The target is a DUF4348 domain-containing protein from Chitinophaga, possibly just one domain of it.

Target sequence: MKCGLLSLFLCLLLLGGKAQMPDEPALKEFEAFWKKLYTAIIKKDYSAVSQYIEFPLVVKENLADTSVQIIHKEEFSKFFNIYLALPTAETFPNKYELLRARKSLTDDDLALLSDDSATIGDFEFQKIDGEWKLVYLYATDAPSAIF

Starting minibinder sequence: SKREKVREFLIKLARRAPRMTKEDVERLADRVMELREEYPDDEEFAEEAAAEIRELAERTGLKDGDFVERIIALVVKALTQ

Backbone model:
Amino acid sequence: MKCGLLSLFLCLLLLGGKAQMPDEPALKEFEAFWKKLYTAIIKKDYSAVSQYIEFPLVVKENLADTSVQIIHKEEFSKFFNIYLALPTAETFPNKYELLRARKSLTDDDLALLSDDSATIGDFEFQKIDGEWKLVYLYATDAPSAIF
Amino acid sequence: SKREKVREFLIKLARRAPRMTKEDVERLADRVMELREEYPDDEEFAEEAAAEIRELAERTGLKDGDFVERIIALVVKALTQ
């Protein structure tokens, strides 16, 4: 412990935004949630995936577009199958293969994780009544096309 | 490229900001890259980049200050490491 004062100073900076850093139990809870959701997605088990959705699911197609698509539970399987087949701007042929290649959460993903909010790729999650749910999905890779 | 990573993080910011446009994102990304060159010292760069990102977020209606700070940290990390 060579720079205890400096280390304490960095901790105080982070604790000044204490709500910005999840504690270890909260981190483990989100990781467990993501593993279950990811597994269901990769298996294309859309019934299982739907358990993790806050319906109606809000799908956004453009940054500046106020138009949104609302997906109800009975439409979800068909919608999500189409979503997974969408092309990407990257070397992967579609969203499904891009997600398969992820395998695990990245450091950048964890940096955006809070006690009640998370962002992973096209997915935005919120903790609602103690349960993690997918609340927003960005269905276009318009960031590349927009830039 | 580092600019592409910065742009990707700023797109995540813009997704939560009601009035932040694609042009705002491109301008801010360019400005952040300019600041990196203008301020070689990591801490000075971080302070200047944070100020610019916070200002745009505030002006474009993003209310989640915690999320803004997390994006700032990612941008700074991308350009200092």
């Amino acid at each position: 412990m060579k720079c205890g004062l400096l280390s304490l100073f960095l901790c105080l900076l982070l604790l000044g935004g204490k709500a910005q850093m999840p504690d270890e139990p909260a981190l483990k809870e989100f990781e467990a949630f993501w593993k279950k959701l990811y597994t269901a997605i990769i298996k294309k088990d859309y019934s299982a995936v739907s358990q993790y959705i806050e319906f109606p699911l809000v799908v956004k197609e453009n940054l500046a577009d106020t138009s949104v698509q609302i997906i109800h539970k009975e439409e979800f399987s068909k919608f999500f199958n189409i979503y997974l087949a969408l092309p990407t701007a990257e070397t992967f042929p579609n969203k499904y293969e891009l997600l398969r290649a992820r395998k695990s959460l990245t450091d950048d993903d964890l940096a955006l994780l809070s006690d009640d909010s998370a962002t992973i790729g096209d997915f935005e999650f919120q903790k609602i009544d103690g349960e993690w749910k997918l609340v927003y999905l960005y269905a276009t890779d318009a960031p590349s096309a927009i830039f | 490229s580092k600019r592409e990573k910065v742009r990707e993080f700023l797109i995540k910011l813009a997704r939560r900001a009601p009035r932040m446009t694609k042009e705002d994102v491109e301008r801010l990304a360019d400005r952040v890259m300019e600041l990196r060159e203008e301020y070689p010292d990591d801490e000075e760069f971080a302070e200047e980049a944070a100020a610019e990102i916070r200002e745009l977020a505030e002006r474009t209606g993003l209310k989640d200050g915690d999320f803004v700070e997390r994006i700032i940290a990612l941008v700074v990390k991308a350009l200092t490491q």

Every structure and outcome here comes from a prediction model, and no binding has been measured.

What does F67D, in the binder's fourth helix, do to the starting design? The design ranks far lower, so the starting sequence remains the template, the best design so far and the base for the next substitution. F67 rests against the target's L112, whereas with aspartate the model cannot place the binder reliably. A short, charged side chain is probably a poor partner for a leucine.

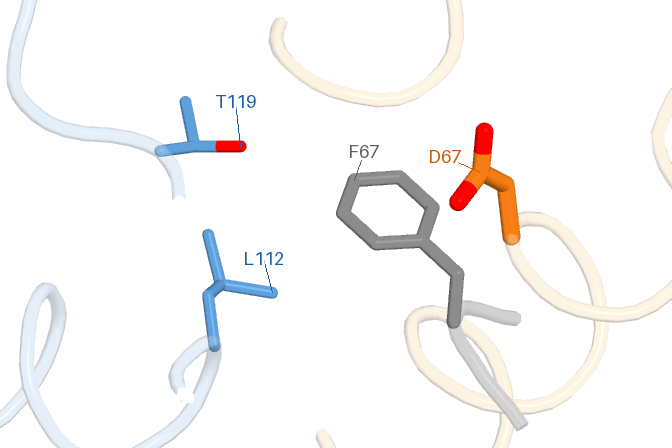
F67D beside the target's L112 and T119, with the old side chain in gray, the new one in orange and target residues in blue. The close-ups each come from a single predicted structure, whose polar contacts are dashed; only those that persist from model to model count as bonds in the text.

How does E8P, in the binder's first helix, compare? It ranks higher and becomes the template. Neither glutamate nor proline keeps a consistent contact with the target, so direct contacts do not explain the gain. The binder does shift its position, perhaps because proline, which restricts the backbone and usually disturbs helices, alters the local shape.

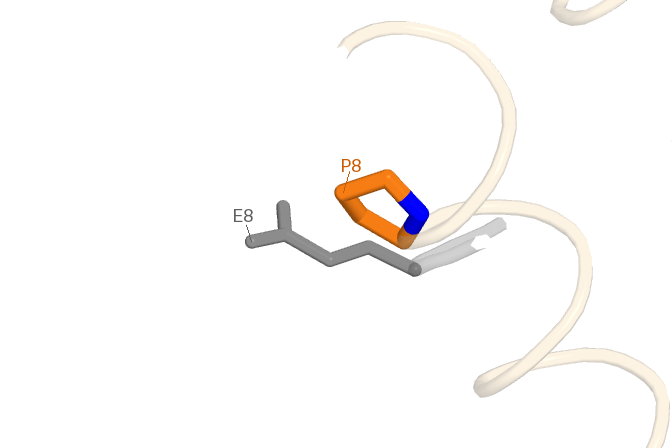
E8P, with no target residue near enough to be drawn.

What happens when F9M in the first helix is paired with M20E in a binder loop? The pair is predicted to destabilize the complex greatly and is dropped. In the template, F9 lies against the target's D108, and M20 forms a hydrogen bond with the target's A64, backbone to backbone. The new design has no dependable placement. Glutamate could in principle make the same backbone bond, and neither substitution can be singled out.

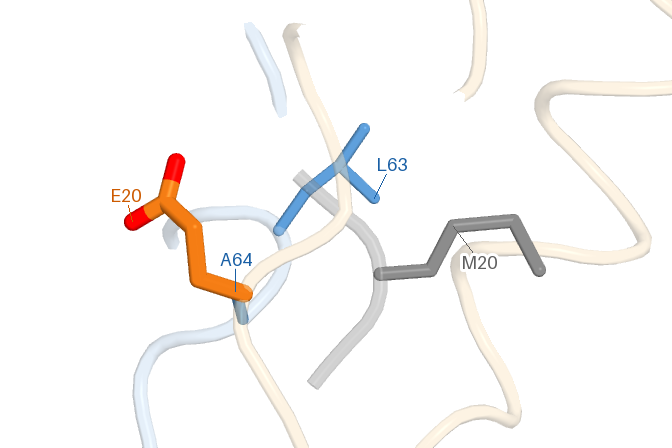
M20E overlaid on the template's pose, near the target's L63 and A64.

How does the binder fare with F9R alone? It ranks lower, and F9 stays. Arginine replaces the ring's packing against the target's D108 with a salt bridge. Elsewhere, the binder's E43 meets the target's S7, while its R70 loses touch with the target's S114. Pairing opposite charges looks attractive, but a long, flexible side chain may fit here less well than a ring.

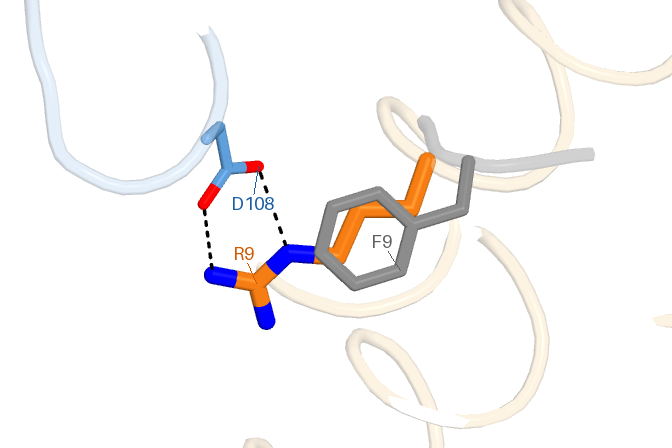
F9R beside the target's D108.

What comes of combining K12N in the first helix with E48A in the third? This design ranks higher, and both substitutions enter the template. K12 leans on the target's L112, while the shorter asparagine only grazes L112, T119 and G121. The binder's position 48 has no lasting target contact in either form, and its R15 loses a backbone hydrogen bond to the target's Y138. These contacts offer no clear reason for the gain, and this comparison cannot divide the credit.

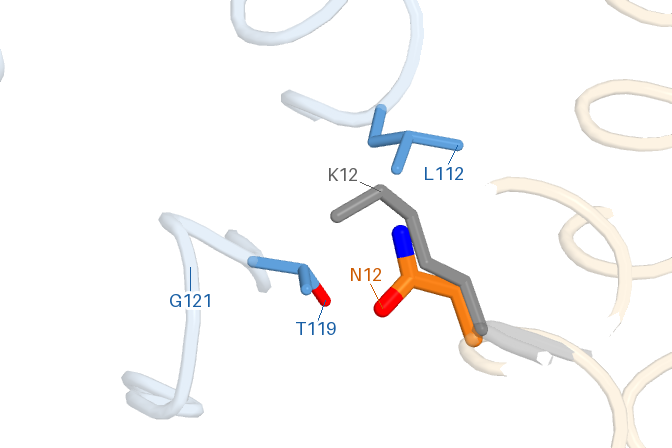
K12N near the target's L112, T119 and G121.

What is the effect of R15I in the first helix together with M20W in the loop? The design ranks far lower and is set aside. R15 hydrogen-bonds to the backbone of the target's G121, forms a salt bridge with D122 and lies against Y138, while the binder's M20 has its backbone bond to the target's A64. After the substitutions, the model finds no convincing arrangement. Isoleucine cannot supply arginine's polar contacts, though the bulky tryptophan may also contribute.

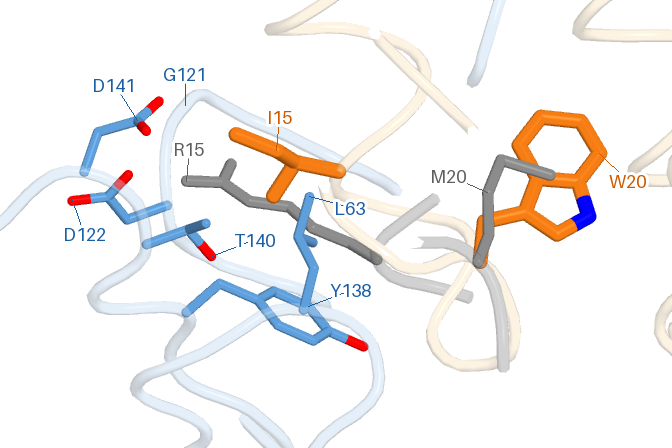
R15I and M20W overlaid on the template's pose, with the target's L63, G121, D122 and Y138.

Where does a design with N12Q in the first helix and R70K in the fourth land? It ranks lower, leaving the template unchanged. Glutamine reaches further than asparagine and gains a hydrogen bond to the backbone of the target's G121. Lysine keeps R70's bonds to the target backbone at Q20 and L113 and its packing on L112, but loses the bond to A111 and the packing on Q20. Its single amine may not replace arginine's broad guanidinium group, although either substitution could be responsible.

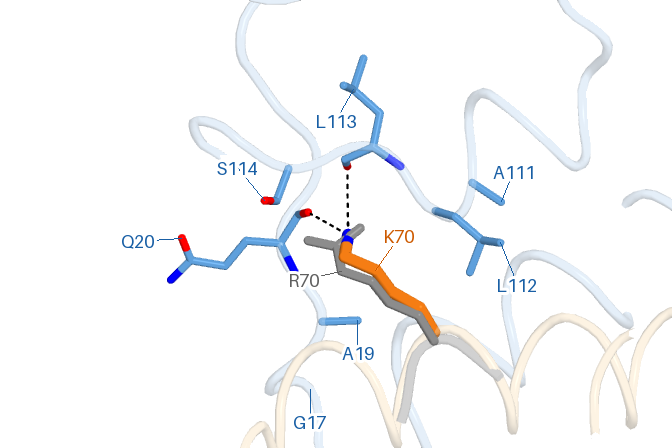
R70K among the target's A19, Q20, A111, L112, L113 and S114.

What does P18Y do in the binder's loop? It is predicted to destabilize the complex severely, so proline stays. P18 only brushes the target's A64 and D65, yet the tyrosine design cannot be positioned with confidence. Such faint contacts hardly explain the result. The rigid proline may shape the loop that follows R15 and R16.

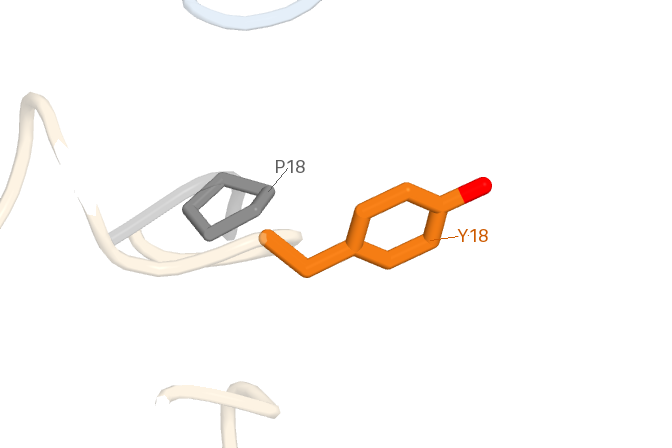
P18Y, with no target residue within drawing range.

And R19Q, one residue along the same loop? The ranking is essentially unchanged, and the template keeps R19. Arginine and glutamine both just skim the target's A64, which suggests that the positive charge here contributes little.

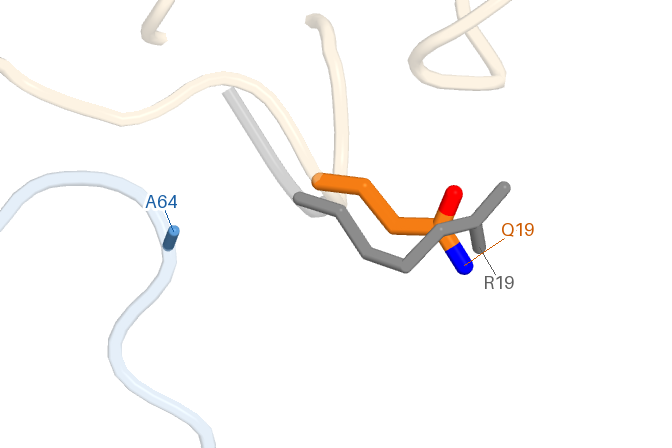
R19Q near the target's A64.

How does K77V, in the fourth helix, affect the design? It ranks about level with the template and is not carried forward. K77 forms a salt bridge with the target's D108, whereas valine makes no persistent contact and the binder shifts. The bridge appears dispensable, perhaps because water competes for such charges or because the new position compensates.

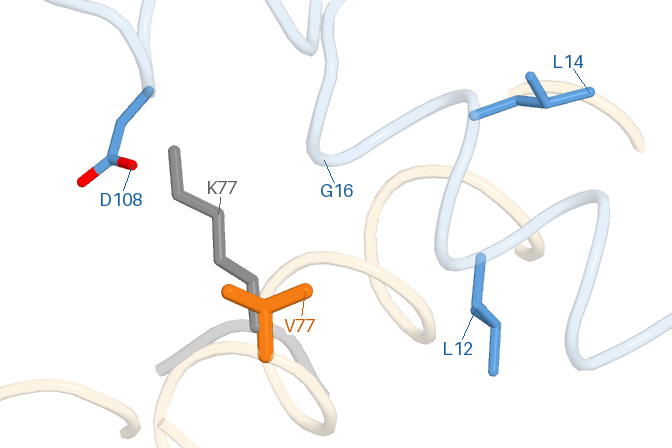
K77V with the target's L12, L14, G16 and D108.

What follows from F9H in the first helix? The substitution is predicted to stabilize the complex, and this design becomes the template. Histidine sits against the target's D108 just as phenylalanine does, so the contacts alone do not show why. A plausible reading is that it keeps the flat ring that arginine lacks while offering a more polar neighbor to the aspartate.

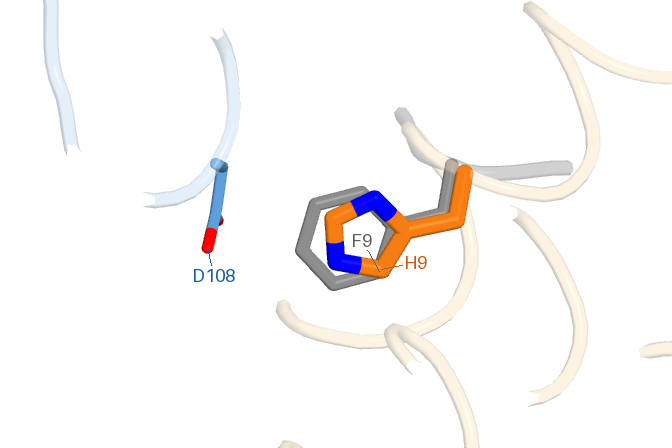
F9H beside the target's D108.

What about R15V by itself, in the same helix? The design ranks far lower and is discarded. In this template, R15 hydrogen-bonds to the target's T140 and the G121 backbone, pairs with D122 and rests on Y138. With valine, no reliable placement emerges. As with isoleucine, a short, branched hydrocarbon presumably lacks the reach, charge and hydrogen-bond donors that this site needs.

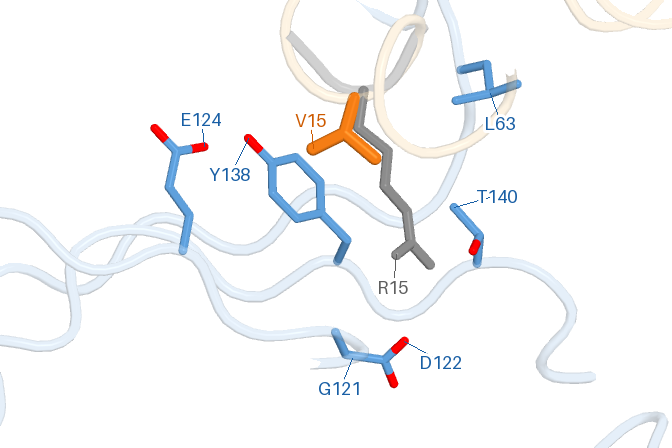
R15V overlaid on the template's pose, with the target's G121, D122, Y138 and T140.

How do N12D in the first helix and R19L in the loop perform together? They rank lower, and neither is kept. Aspartate retains asparagine's faint contacts with the target's L112 and T119 but loses the one with G121. Leucine, like arginine, scarcely reaches the target's A64. A negative charge may be unwelcome near this acidic surface, but the paired substitution leaves the cause open.

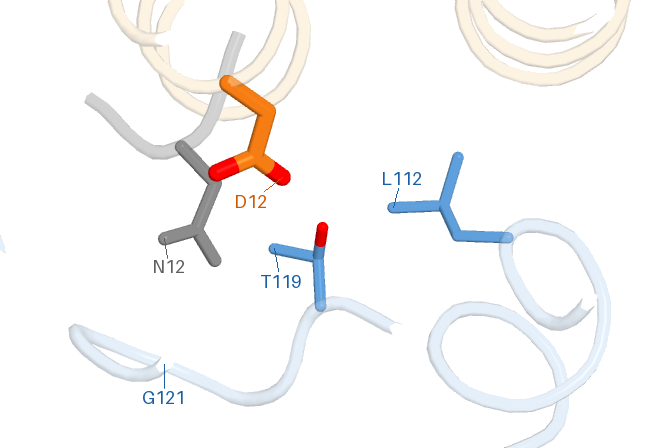
N12D near the target's L112, T119 and G121.

What does R70Y bring to the fourth helix? It ranks far below the template, which keeps its arginine. R70 hydrogen-bonds to the target backbone at A19, Q20, A111 and L113, and nestles against Q20, L112 and S114. The tyrosine design has no trustworthy pose. A rigid ring with one hydroxyl is unlikely to reproduce that spread of bonds.

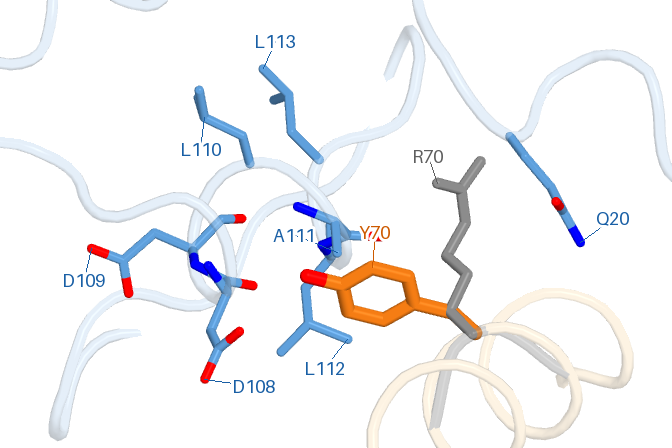
R70Y overlaid on the template's pose, near the target's Q20, A111, L112 and L113.

What results from R16Y in the first helix combined with R70W in the fourth? A large destabilization of the complex is predicted, and the template stands. R16 hydrogen-bonds to the target's S117 and T119, and both packs against and forms a salt bridge with E124. R70 ties into the target backbone around Q20 and L113. With both replaced, the binder's placement becomes uncertain. Aromatic rings probably suit these polar sites poorly, but the effect of R16Y alone is unknown.

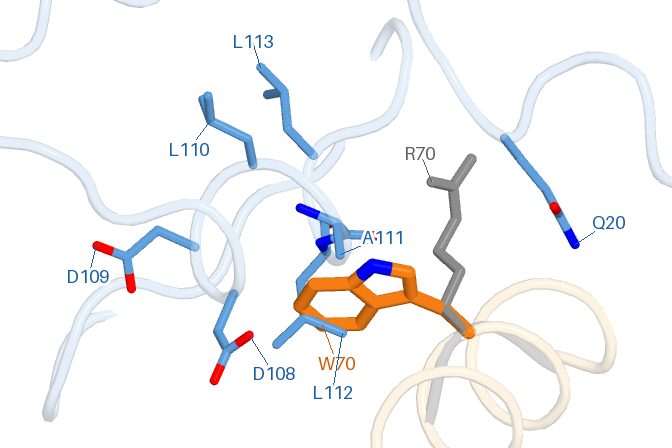
R70W overlaid on the template's pose, near the target's Q20, A111, L112 and L113.

How does I11L, in the first helix, turn out? This design ranks lower, so isoleucine is retained. I11 makes only glancing contact with the target's L63, while leucine packs against it. The added contact does not account for the decline. The different branching may fit less well within the binder itself.

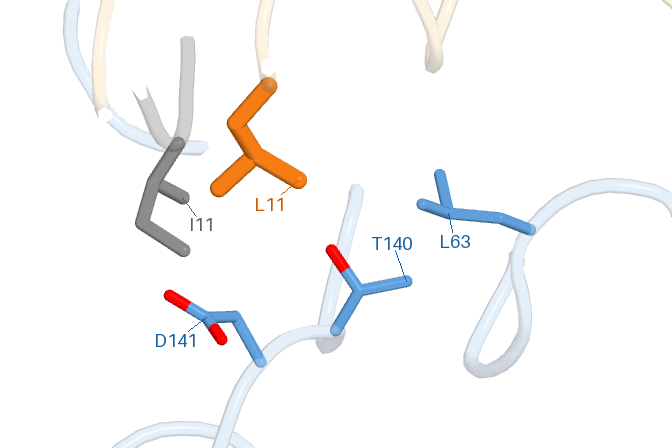
I11L with the target's L63, T140 and D141.

What if the fourth helix carries both F67L and L74E? The design ranks much lower and is not adopted. F67 and L74 both press on the target's L112, and L74 also meets A111 and D108. The model cannot settle on a placement for the new design. Glutamate would put a negative charge beside an aspartate and a nonpolar patch, and leucine offers less surface than phenylalanine, so either could matter.

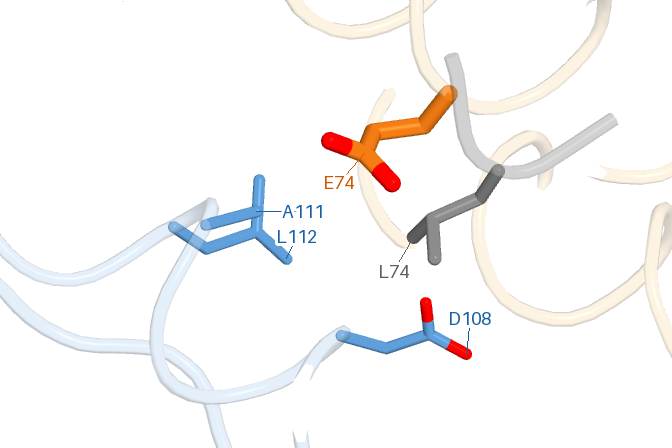
L74E beside the target's D108, A111 and L112.

How does R70L, in that same helix, compare? It ranks far lower, and R70 stays. Leucine makes none of arginine's hydrogen bonds to the target backbone and only grazes Q20, A111 and L112. The binder shifts: its R7 and K22 gain salt bridges to the target's D141, and its H9 hydrogen-bonds to the target's D108. However, its R16 loses the hydrogen bonds to the target's S117 and T119 and the packing on E124. R70 thus seems to hold the binder in an orientation that other contacts depend on.

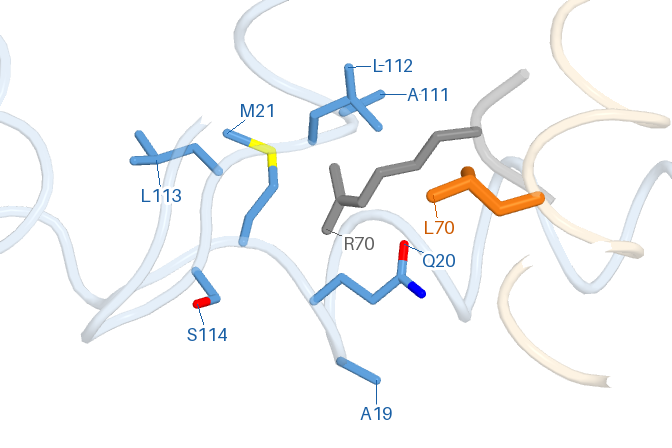
R70L among the target's A19, Q20, A111, L112, L113 and S114.

What does N12K, which restores the first helix's original lysine, do? It is predicted to destabilize the complex, so asparagine remains. Lysine packs against the target's T119, where asparagine has only light contacts with L112, T119 and G121, and the binder's R16 stops packing on the target's E124. A long, positive side chain may crowd the nearby arginine. This single substitution suggests that K12N contributed to the earlier gain alongside E48A.

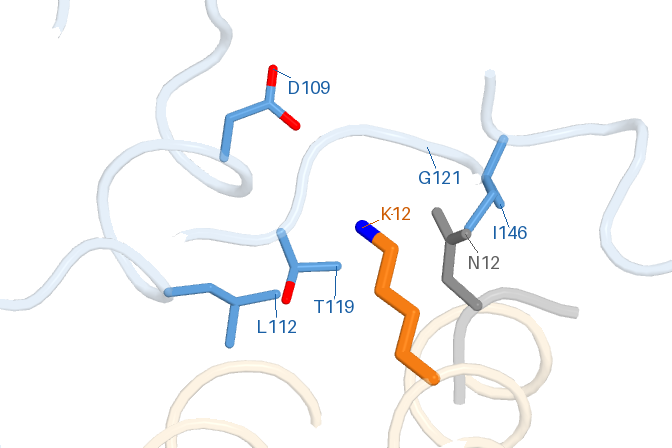
N12K near the target's L112, T119 and G121.

The best design overall carries E8P, F9H, K12N and E48A. It ranks far higher than the starting design, and its interface is predicted with confidence.

Final sequence: SKREKVRPHLINLARRAPRMTKEDVERLADRVMELREEYPDDEEFAEAAAAEIRELAERTGLKDGDFVERIIALVVKALTQ

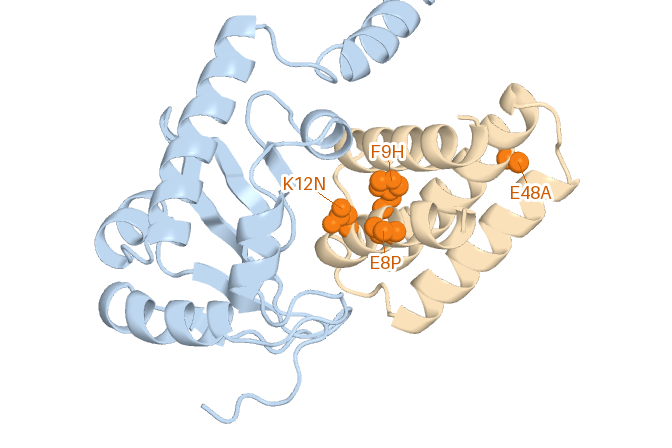
The final complex, with the target in pale blue, the binder in pale orange and the side chains that differ from the start as orange spheres.

For this target, the predictions favor an interface built on the binder's first and fourth helices, with arginines as anchors. R15 serves the target's G121, D122, Y138 and T140, and R70 reaches the target backbone at A19, Q20, A111 and L113. Every design replacing either ranks lower. R16 engages the target's S117, T119 and E124, though it is never varied alone. The binder's F67 and L74 give the target's L112 nonpolar partners, and its A14, which is never varied, rests on the target's L63.

Around that core, the predictions favor histidine at binder position 9, against the target's D108, and a small, neutral asparagine at 12. They also favor prolines at 8 and 18 and isoleucine at 11, for reasons the contacts leave unclear. R19 and K77 each tolerate the one substitution tried alone. The predictions argue against nonpolar or aromatic replacements for the anchoring arginines, acidic residues on the patch covering the target's L112, and long side chains at binder position 12. An extra salt bridge or closer packing does not by itself improve predicted binding.